The binder covered a patch of strands and adjoining loops on lipoate–protein ligase from the TACK group, where exposed aliphatic and aromatic side chains lay among charged ones. The binder, a 91-residue helical miniprotein, met this surface mainly with its third helix. All complex structures and effects on binding were computed, not measured.

Target sequence: MGRCLIRREKEVDVIVEVDSGVIKRVLIGGDFFAFPEGRIDELQFRLIGAHVEEVRRIAESVLRNCEIVGVEKSDIIEALEKASSDN

Starting binder: MLEKYRKELERFEKENAFKSEENFFSFLEFVADFADDLLSLPDISEDKFMKAYQLRSSARGKATLIEEGYSPSELAYYFNKLKKKIRPLLQ

Modelled complex:
């Protein structure tokens, strides 16, 4: 199980479970908010079953027109990539 | 640990915490603290862990909105929604 925490003024915490390069579970949390509500839940759902090399592409697509309060989209993407490779 | 959180939830209900942004922010801090305590339990089940993790993130995210100057709408709706998530974890 890989985990990455990125801290600026607010934090991103990501926990990823990978099996043979495929994401089995993902939790994305922290003290940020995403508009529209539910976009982080969608990202978590879309990552289940994806290969770890697809993480950036999927996250960029899901978050494209999303507004994030507290952190940057790149913080979330970086945390996901780091957590995925620490498995 | 649970009894203090049961008492605090009763206090927030009695005070109608959803009626002011300040009281609602305090409620969010209570929710996040409760979830944090659950996540620190050494034998927490996977199901309870996932629920507490999501609860903490939901509360902290809403608190950040208020800190950043966003005026939250539908406070009563969110207050009741969070209560429904908290109550099973207080059992």
């Amino acid at each position: 199980m890989g985990r990455c925490l990125i801290r600026r003024e607010k934090e991103v915490d990501v926990i990823v479970e990978v099996d043979s390069g495929v994401i089995k579970r993902v939790l994305i949390g922290g003290d940020f908010f995403a508009f529209p509500e539910g976009r982080i839940d969608e990202l978590q759902f879309r990552l289940i079953g994806a290969h770890v090399e697809e993480v950036r592409r999927i996250a960029e697509s899901v978050l494209r027109n999303c507004e994030i309060v507290g952190v940057e989209k790149s913080d979330i993407i970086e945390a996901l990539e780091k957590a995925s490779s620490d498995n | 640990m649970l009894e203090k959180y049961r008492k605090e939830l009763e206090r927030f209900e009695k005070e109608n915490a959803f009626k002011s942004e300040e009281n609602f922010f305090s409620f969010l801090e209570f929710v996040a603290d409760f979830a944090d305590d659950l996540l620190s339990l050494p034998d927490i089940s996977e199901d309870k862990f996932m629920k507490a993790y999501q609860l903490r993130s939901s509360a902290r995210g809403k608190a950040t909105l208020i800190e950043e100057g966003y005026s939250p709408s539908e406070l009563a709706y969110y207050f009741n929604k969070l209560k429904k998530k908290i109550r099973p974890l207080l059992q």

Each step altered the parent, the best binder up to that point. Step 1 was Phe49→Tyr + Thr64→Ser. Phe49 had rested on target Ile15, while Thr64 had touched target Lys10 and Val69 and hydrogen-bonded to the Asp31 backbone. The pair ranked far worse. No reliable complex emerged, so neither the added hydroxyl nor the missing methyl could be singled out.

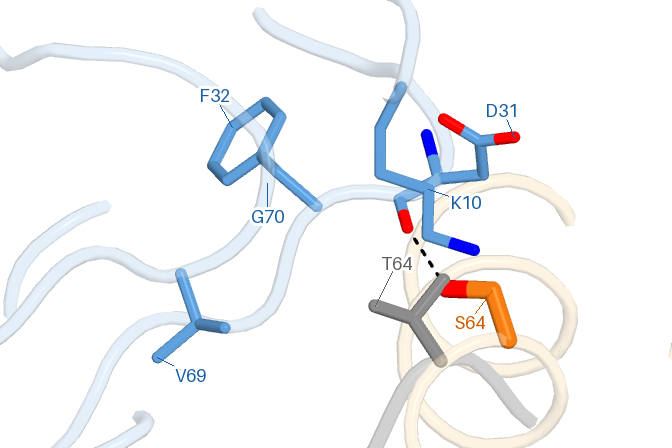
Thr64→Ser near target Lys10, Asp31 and Val69, with the old side chain gray, the new one orange and target residues blue. Dashes in these pictures mark polar contacts in a single prediction; some don't hold up in repeat predictions, and the text doesn't count them.

Step 2, Phe49→His + Gly61→Pro, replaced the same phenylalanine and a glycine that grazed target Asp31, Phe32 and Phe33. The calculation strongly disfavored it and could not place the binder with confidence. Proline may have distorted the third helix, and histidine may have been too polar for target Ile15.

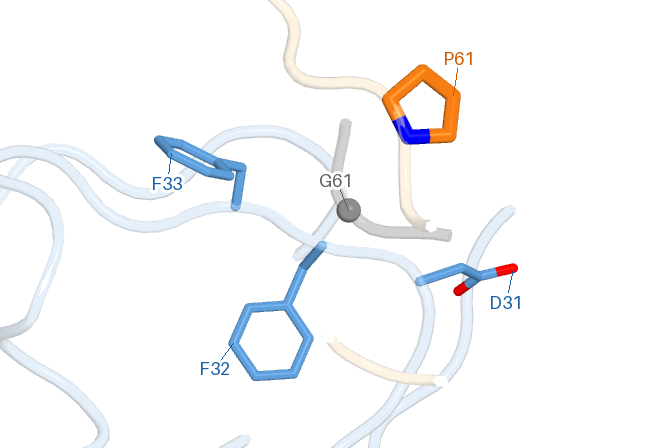
Gly61→Pro, overlaid on the parent's pose, by target Asp31, Phe32 and Phe33.

In step 3, Arg56→Tyr removed a positive charge lying close to target Arg3. It was predicted to diminish binding sharply. No dependable pose remained, and the parent's contacts did not explain why relieving an apparent repulsion cost so much.

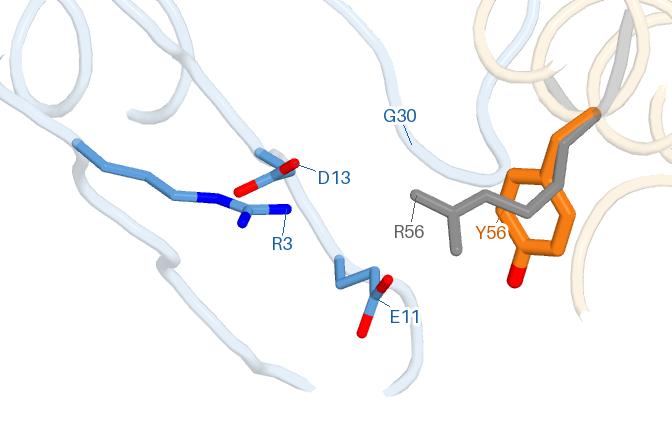
Arg56→Tyr, overlaid on the parent's pose, near target Arg3, Glu11 and Asp13.

Step 4 was Lys62→His + Leu65→Val. Both old residues had leaned on target Phe33, and Leu65 also on Phe35. The ranking hardly moved, and the parent stayed. Those contacts survived, Val65 reached target Val69, and binder Arg60 paired with target Asp31, but contacts lost by binder Glu68 and Tyr70 perhaps offset the gains.

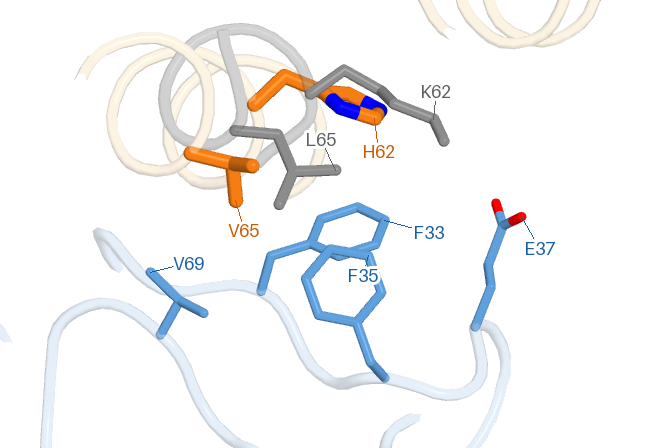
Lys62→His + Leu65→Val beside target Phe33, Phe35 and Val69.

Step 5, Asn23→Thr + Glu74→Asn, involved two residues without lasting target contacts. It came out behind in the prediction. Asn74 made a backbone hydrogen bond with target Glu37, but the binder sat differently, which may have outweighed that bond.

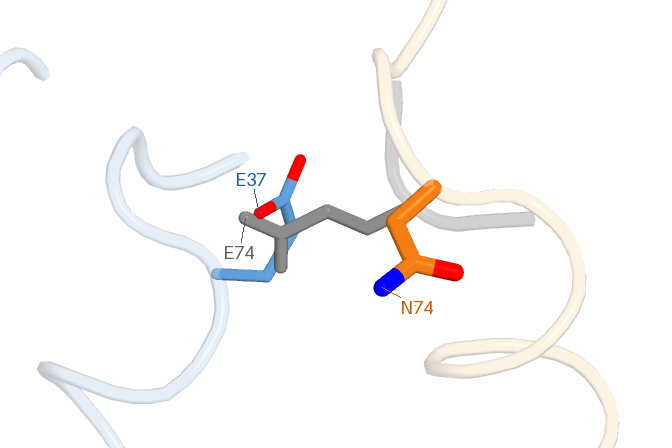
Glu74→Asn by target Glu37, with the parent overlaid on the new pose.

Step 6 was Leu65→Asn + Tyr70→Lys. Together the old residues had covered target Phe33, Phe35 and Val69, with Tyr70 also hydrogen-bonding to target Glu67. The pair was predicted to be severely damaging and left the pose uncertain. Polar side chains were probably poor cover for this hydrophobic patch.

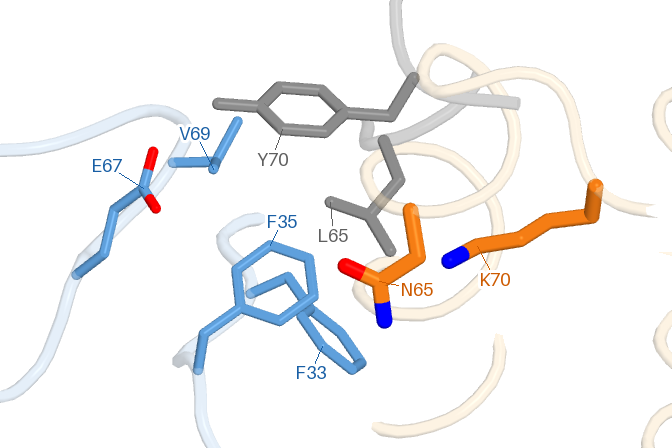
Leu65→Asn + Tyr70→Lys, overlaid on the parent's pose, near target Phe33, Phe35, Glu67 and Val69.

Step 7 was Tyr53→Leu + Lys62→Tyr. Tyr53 had lain across target Asp13, Ile15, Leu27 and Gly29, hydrogen-bonding to Asp13 and the Gly29 backbone, and Lys62 had touched target Phe33. The variant ranked much worse, with no trustworthy pose. Leucine may have fitted the strands less well than a flat ring, though Tyr62 could also have been responsible.

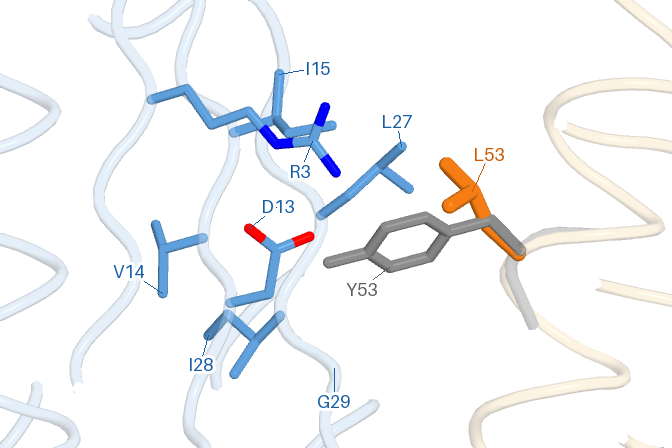
Tyr53→Leu, overlaid on the parent's pose, over target Asp13, Ile15, Leu27 and Gly29.

Step 8, Tyr53→Phe, removed only the hydroxyl that had bonded to target Asp13 and Gly29. It was predicted to boost binding and became the parent. The ring kept its packing, and binder Arg56 gained a salt bridge to target Asp13. Apparently the hydrogen bonds were dispensable, and losing them may have freed the aspartate for the arginine.

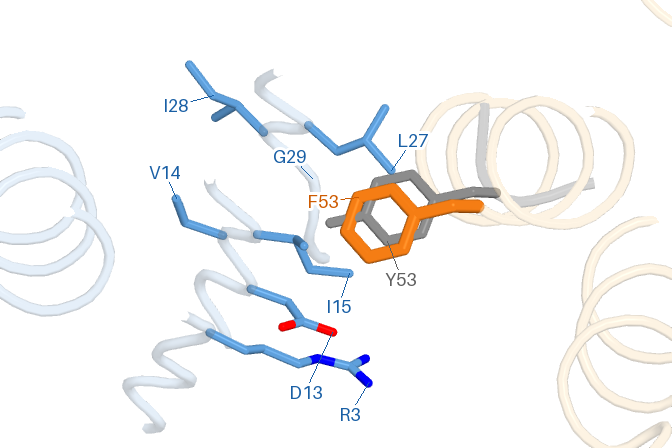
Tyr53→Phe over target Asp13, Ile15, Leu27 and Gly29.

Step 9, Phe53→Met + Tyr70→Phe, replaced that ring along with the tyrosine that touched target Phe35 and Val69 and bonded to target Glu67. It fell far behind in the prediction, without a credible complex. A need for an aromatic ring at position 53 would again fit, although the lost Tyr70 hydroxyl could not be excluded.

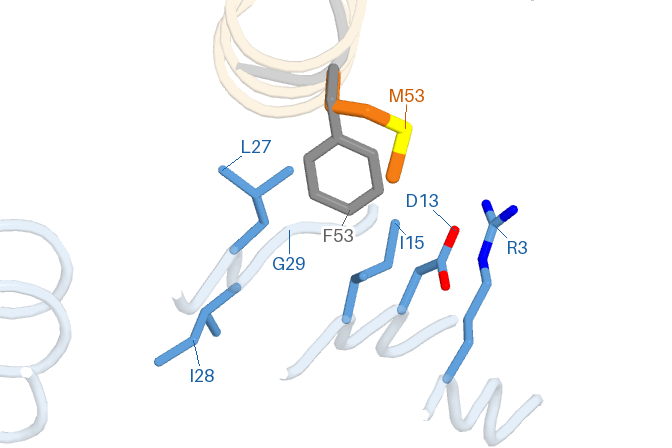
Phe53→Met, overlaid on the parent's pose, near target Ile15, Leu27 and Gly29.

In step 10, Glu46→Ile + Glu67→Phe exchanged glutamates that had formed salt bridges with target Arg25 and Lys10, respectively. The calculation heavily disfavored the pair. Neither replacement held a target contact, and binder Tyr70 left target Phe35. One or both charge pairs probably anchored the ends of the third helix.

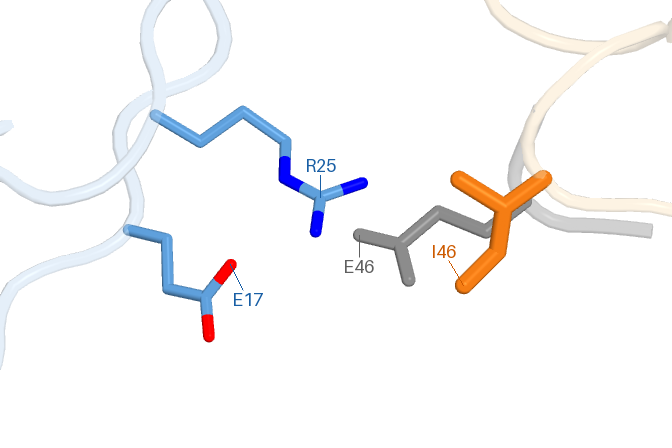
Glu46→Ile near target Glu17 and Arg25.

Step 11 was Asp33→Glu + Lys62→Leu. Binder Asp33 had no stable partner on the target, while Lys62 lay against target Phe33. The variant ranked better, and both changes were carried forward. Glu33 stayed out of contact, Leu62 kept the packing, and binder Tyr78 reached target Phe33 and Phe35, although binder Tyr70 lost its hydrogen bond. Leucine plausibly suited the aromatic patch, but its contribution was not isolated.

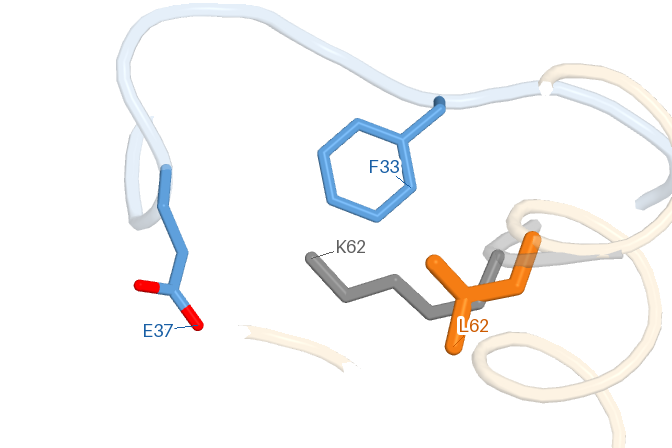
Lys62→Leu beside target Phe33 and Glu37.

Step 12, Glu13→Ile + Phe25→Tyr, altered residues in the first and second helices that had not consistently touched the target. It was predicted to be advantageous, and both changes entered the parent. Tyr25 settled against target Leu5, binder Arg60 and Glu67 gained polar contacts with target Arg8, and Ile13 remained uninvolved. The wider interface was a likely reason, though neither change was tried alone.

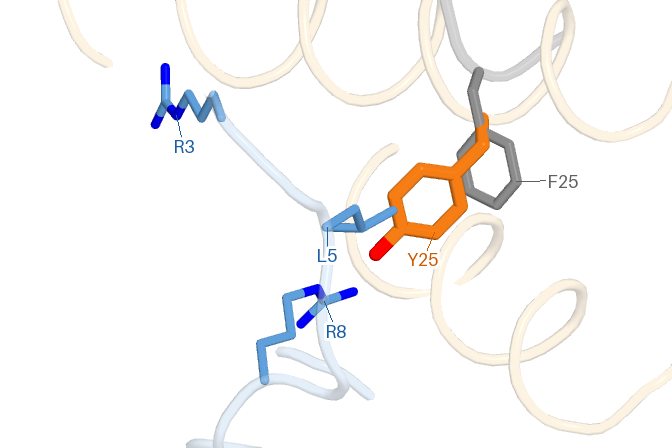
Phe25→Tyr near target Arg3, Leu5 and Arg8.

Step 13 was Gln54→Lys + Glu74→Asp. Gln54 had only brushed target Gln44, and Glu74 had no regular contact. The pair came out level with the parent and was not kept. Lys54 merely skimmed target Asp41 and Asp74 found no partner, suggesting that both were peripheral.

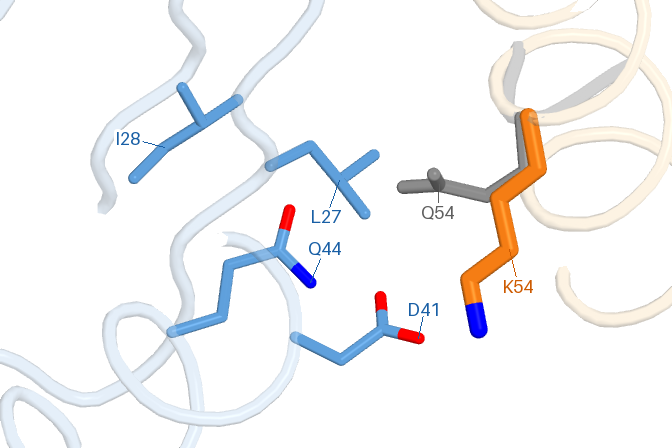
Gln54→Lys near target Asp41 and Gln44.

In step 14, Leu62→Met changed a residue resting on target Phe33. It was predicted to be tolerated, without gain, so leucine stayed. Methionine touched the same ring and presumably supplied equivalent hydrophobic cover.

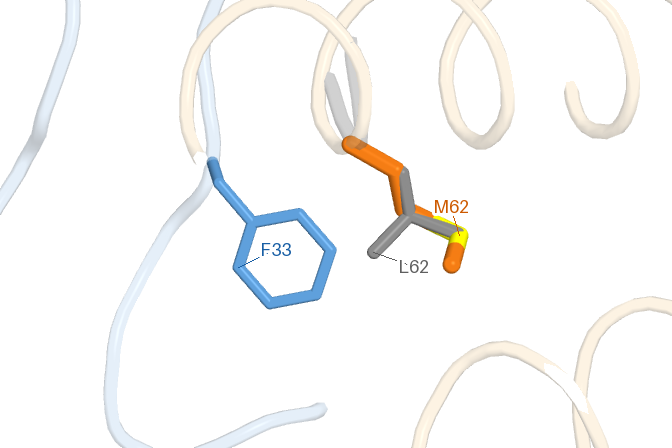
Leu62→Met against target Phe33.

Step 15, Met50→Phe + Leu62→Glu, replaced side chains lying on target Leu27 and Phe33, respectively. It ranked worse. Both new residues kept those contacts, but binder Arg60 and Glu67 lost their bonds to target Arg8. A bulkier ring, or a carboxylate at the aromatic patch, may have nudged the helix.

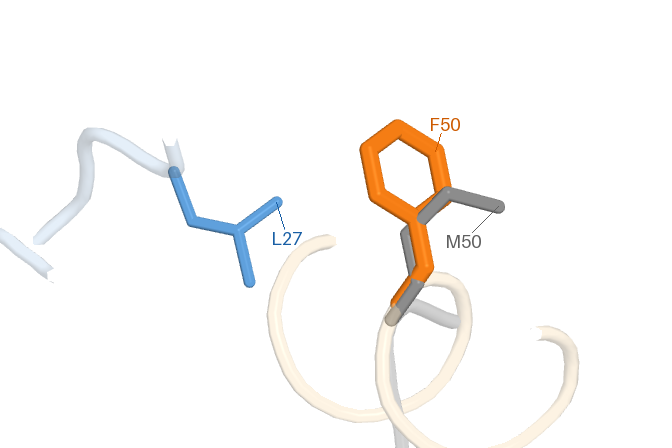
Met50→Phe against target Leu27.

Step 16 was Arg60→Gln + Leu62→Arg. Arg60 had formed salt bridges with target Glu11 and Asp31 and a backbone hydrogen bond with target Arg8, and Leu62 had covered target Phe33. Binding was predicted to diminish greatly. Gln60 retained only the packing on Asp31, while Arg62 stayed on Phe33 and paired with target Glu37. The lost Arg60 network, plus several contacts lost elsewhere, probably outweighed that new bridge.

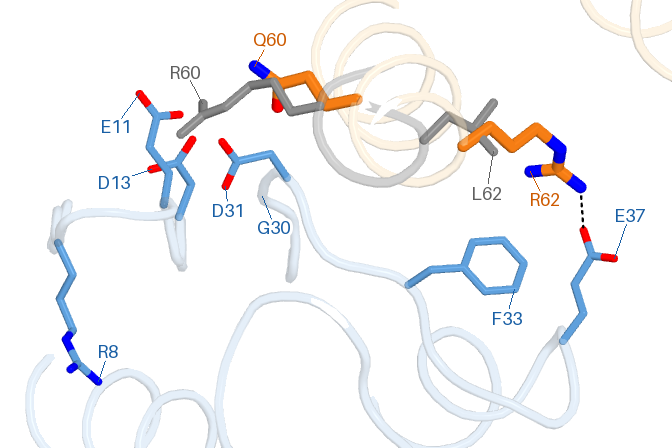
Arg60→Gln + Leu62→Arg among target Arg8, Glu11, Asp31, Phe33 and Glu37.

Step 17, Ser26→Asp, changed a second-helix residue with no persistent target contact. The calculation was indifferent to it, and the parent was retained. Aspartate made no lasting contact either, which likely explained the result.

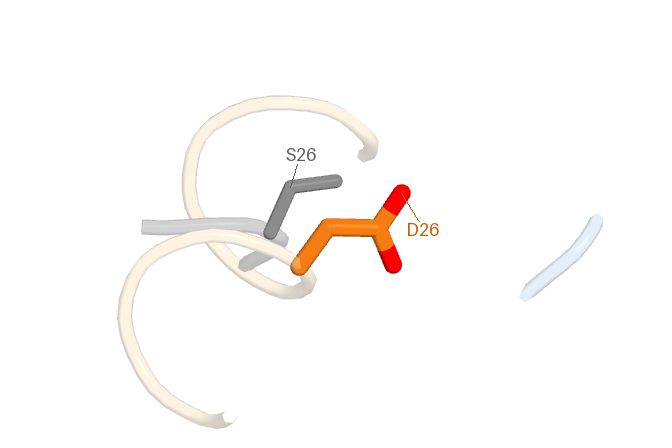
Ser26→Asp, with no target residue near enough to draw.

The best design overall carried Glu13→Ile + Phe25→Tyr + Asp33→Glu + Tyr53→Phe + Lys62→Leu. It ranked far better than the starting binder, and its interface was predicted with confidence.

Final binder: MLEKYRKELERFIKENAFKSEENFYSFLEFVAEFADDLLSLPDISEDKFMKAFQLRSSARGLATLIEEGYSPSELAYYFNKLKKKIRPLLQ

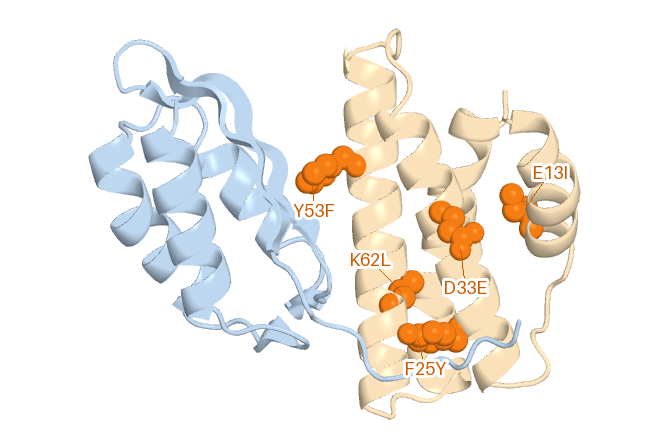
The final complex, with the target pale blue, the binder pale orange and side chains that differ from the start as orange spheres.

The predictions favored a helix with a hydrophobic face and complementary charges. On the target strands around Ile15, Leu27 and Gly29, they favored binder Phe49, Met50 and especially Phe53, which outranked tyrosine in a single change. Over target Phe33, Phe35 and Val69, they favored leucine or methionine at binder position 62 and an aliphatic residue at 65, flanked by Tyr70 and Tyr78. Binder Tyr25 extended the packing to target Leu5.

The favored polar contacts joined binder Glu46 to target Arg25, binder Arg56 to target Asp13, binder Arg60 to target Glu11 and Asp31, and binder Glu67 to target Arg8 and Lys10, while binder Ser57 and Thr64 hydrogen-bonded to the target backbone. The clearest change to avoid was Arg56→Tyr. On the evidence of paired changes only, the predictions also argued against removing the other charges, losing the ring at 53, putting proline in the third helix, or placing more polar side chains at 49, 65 and 70.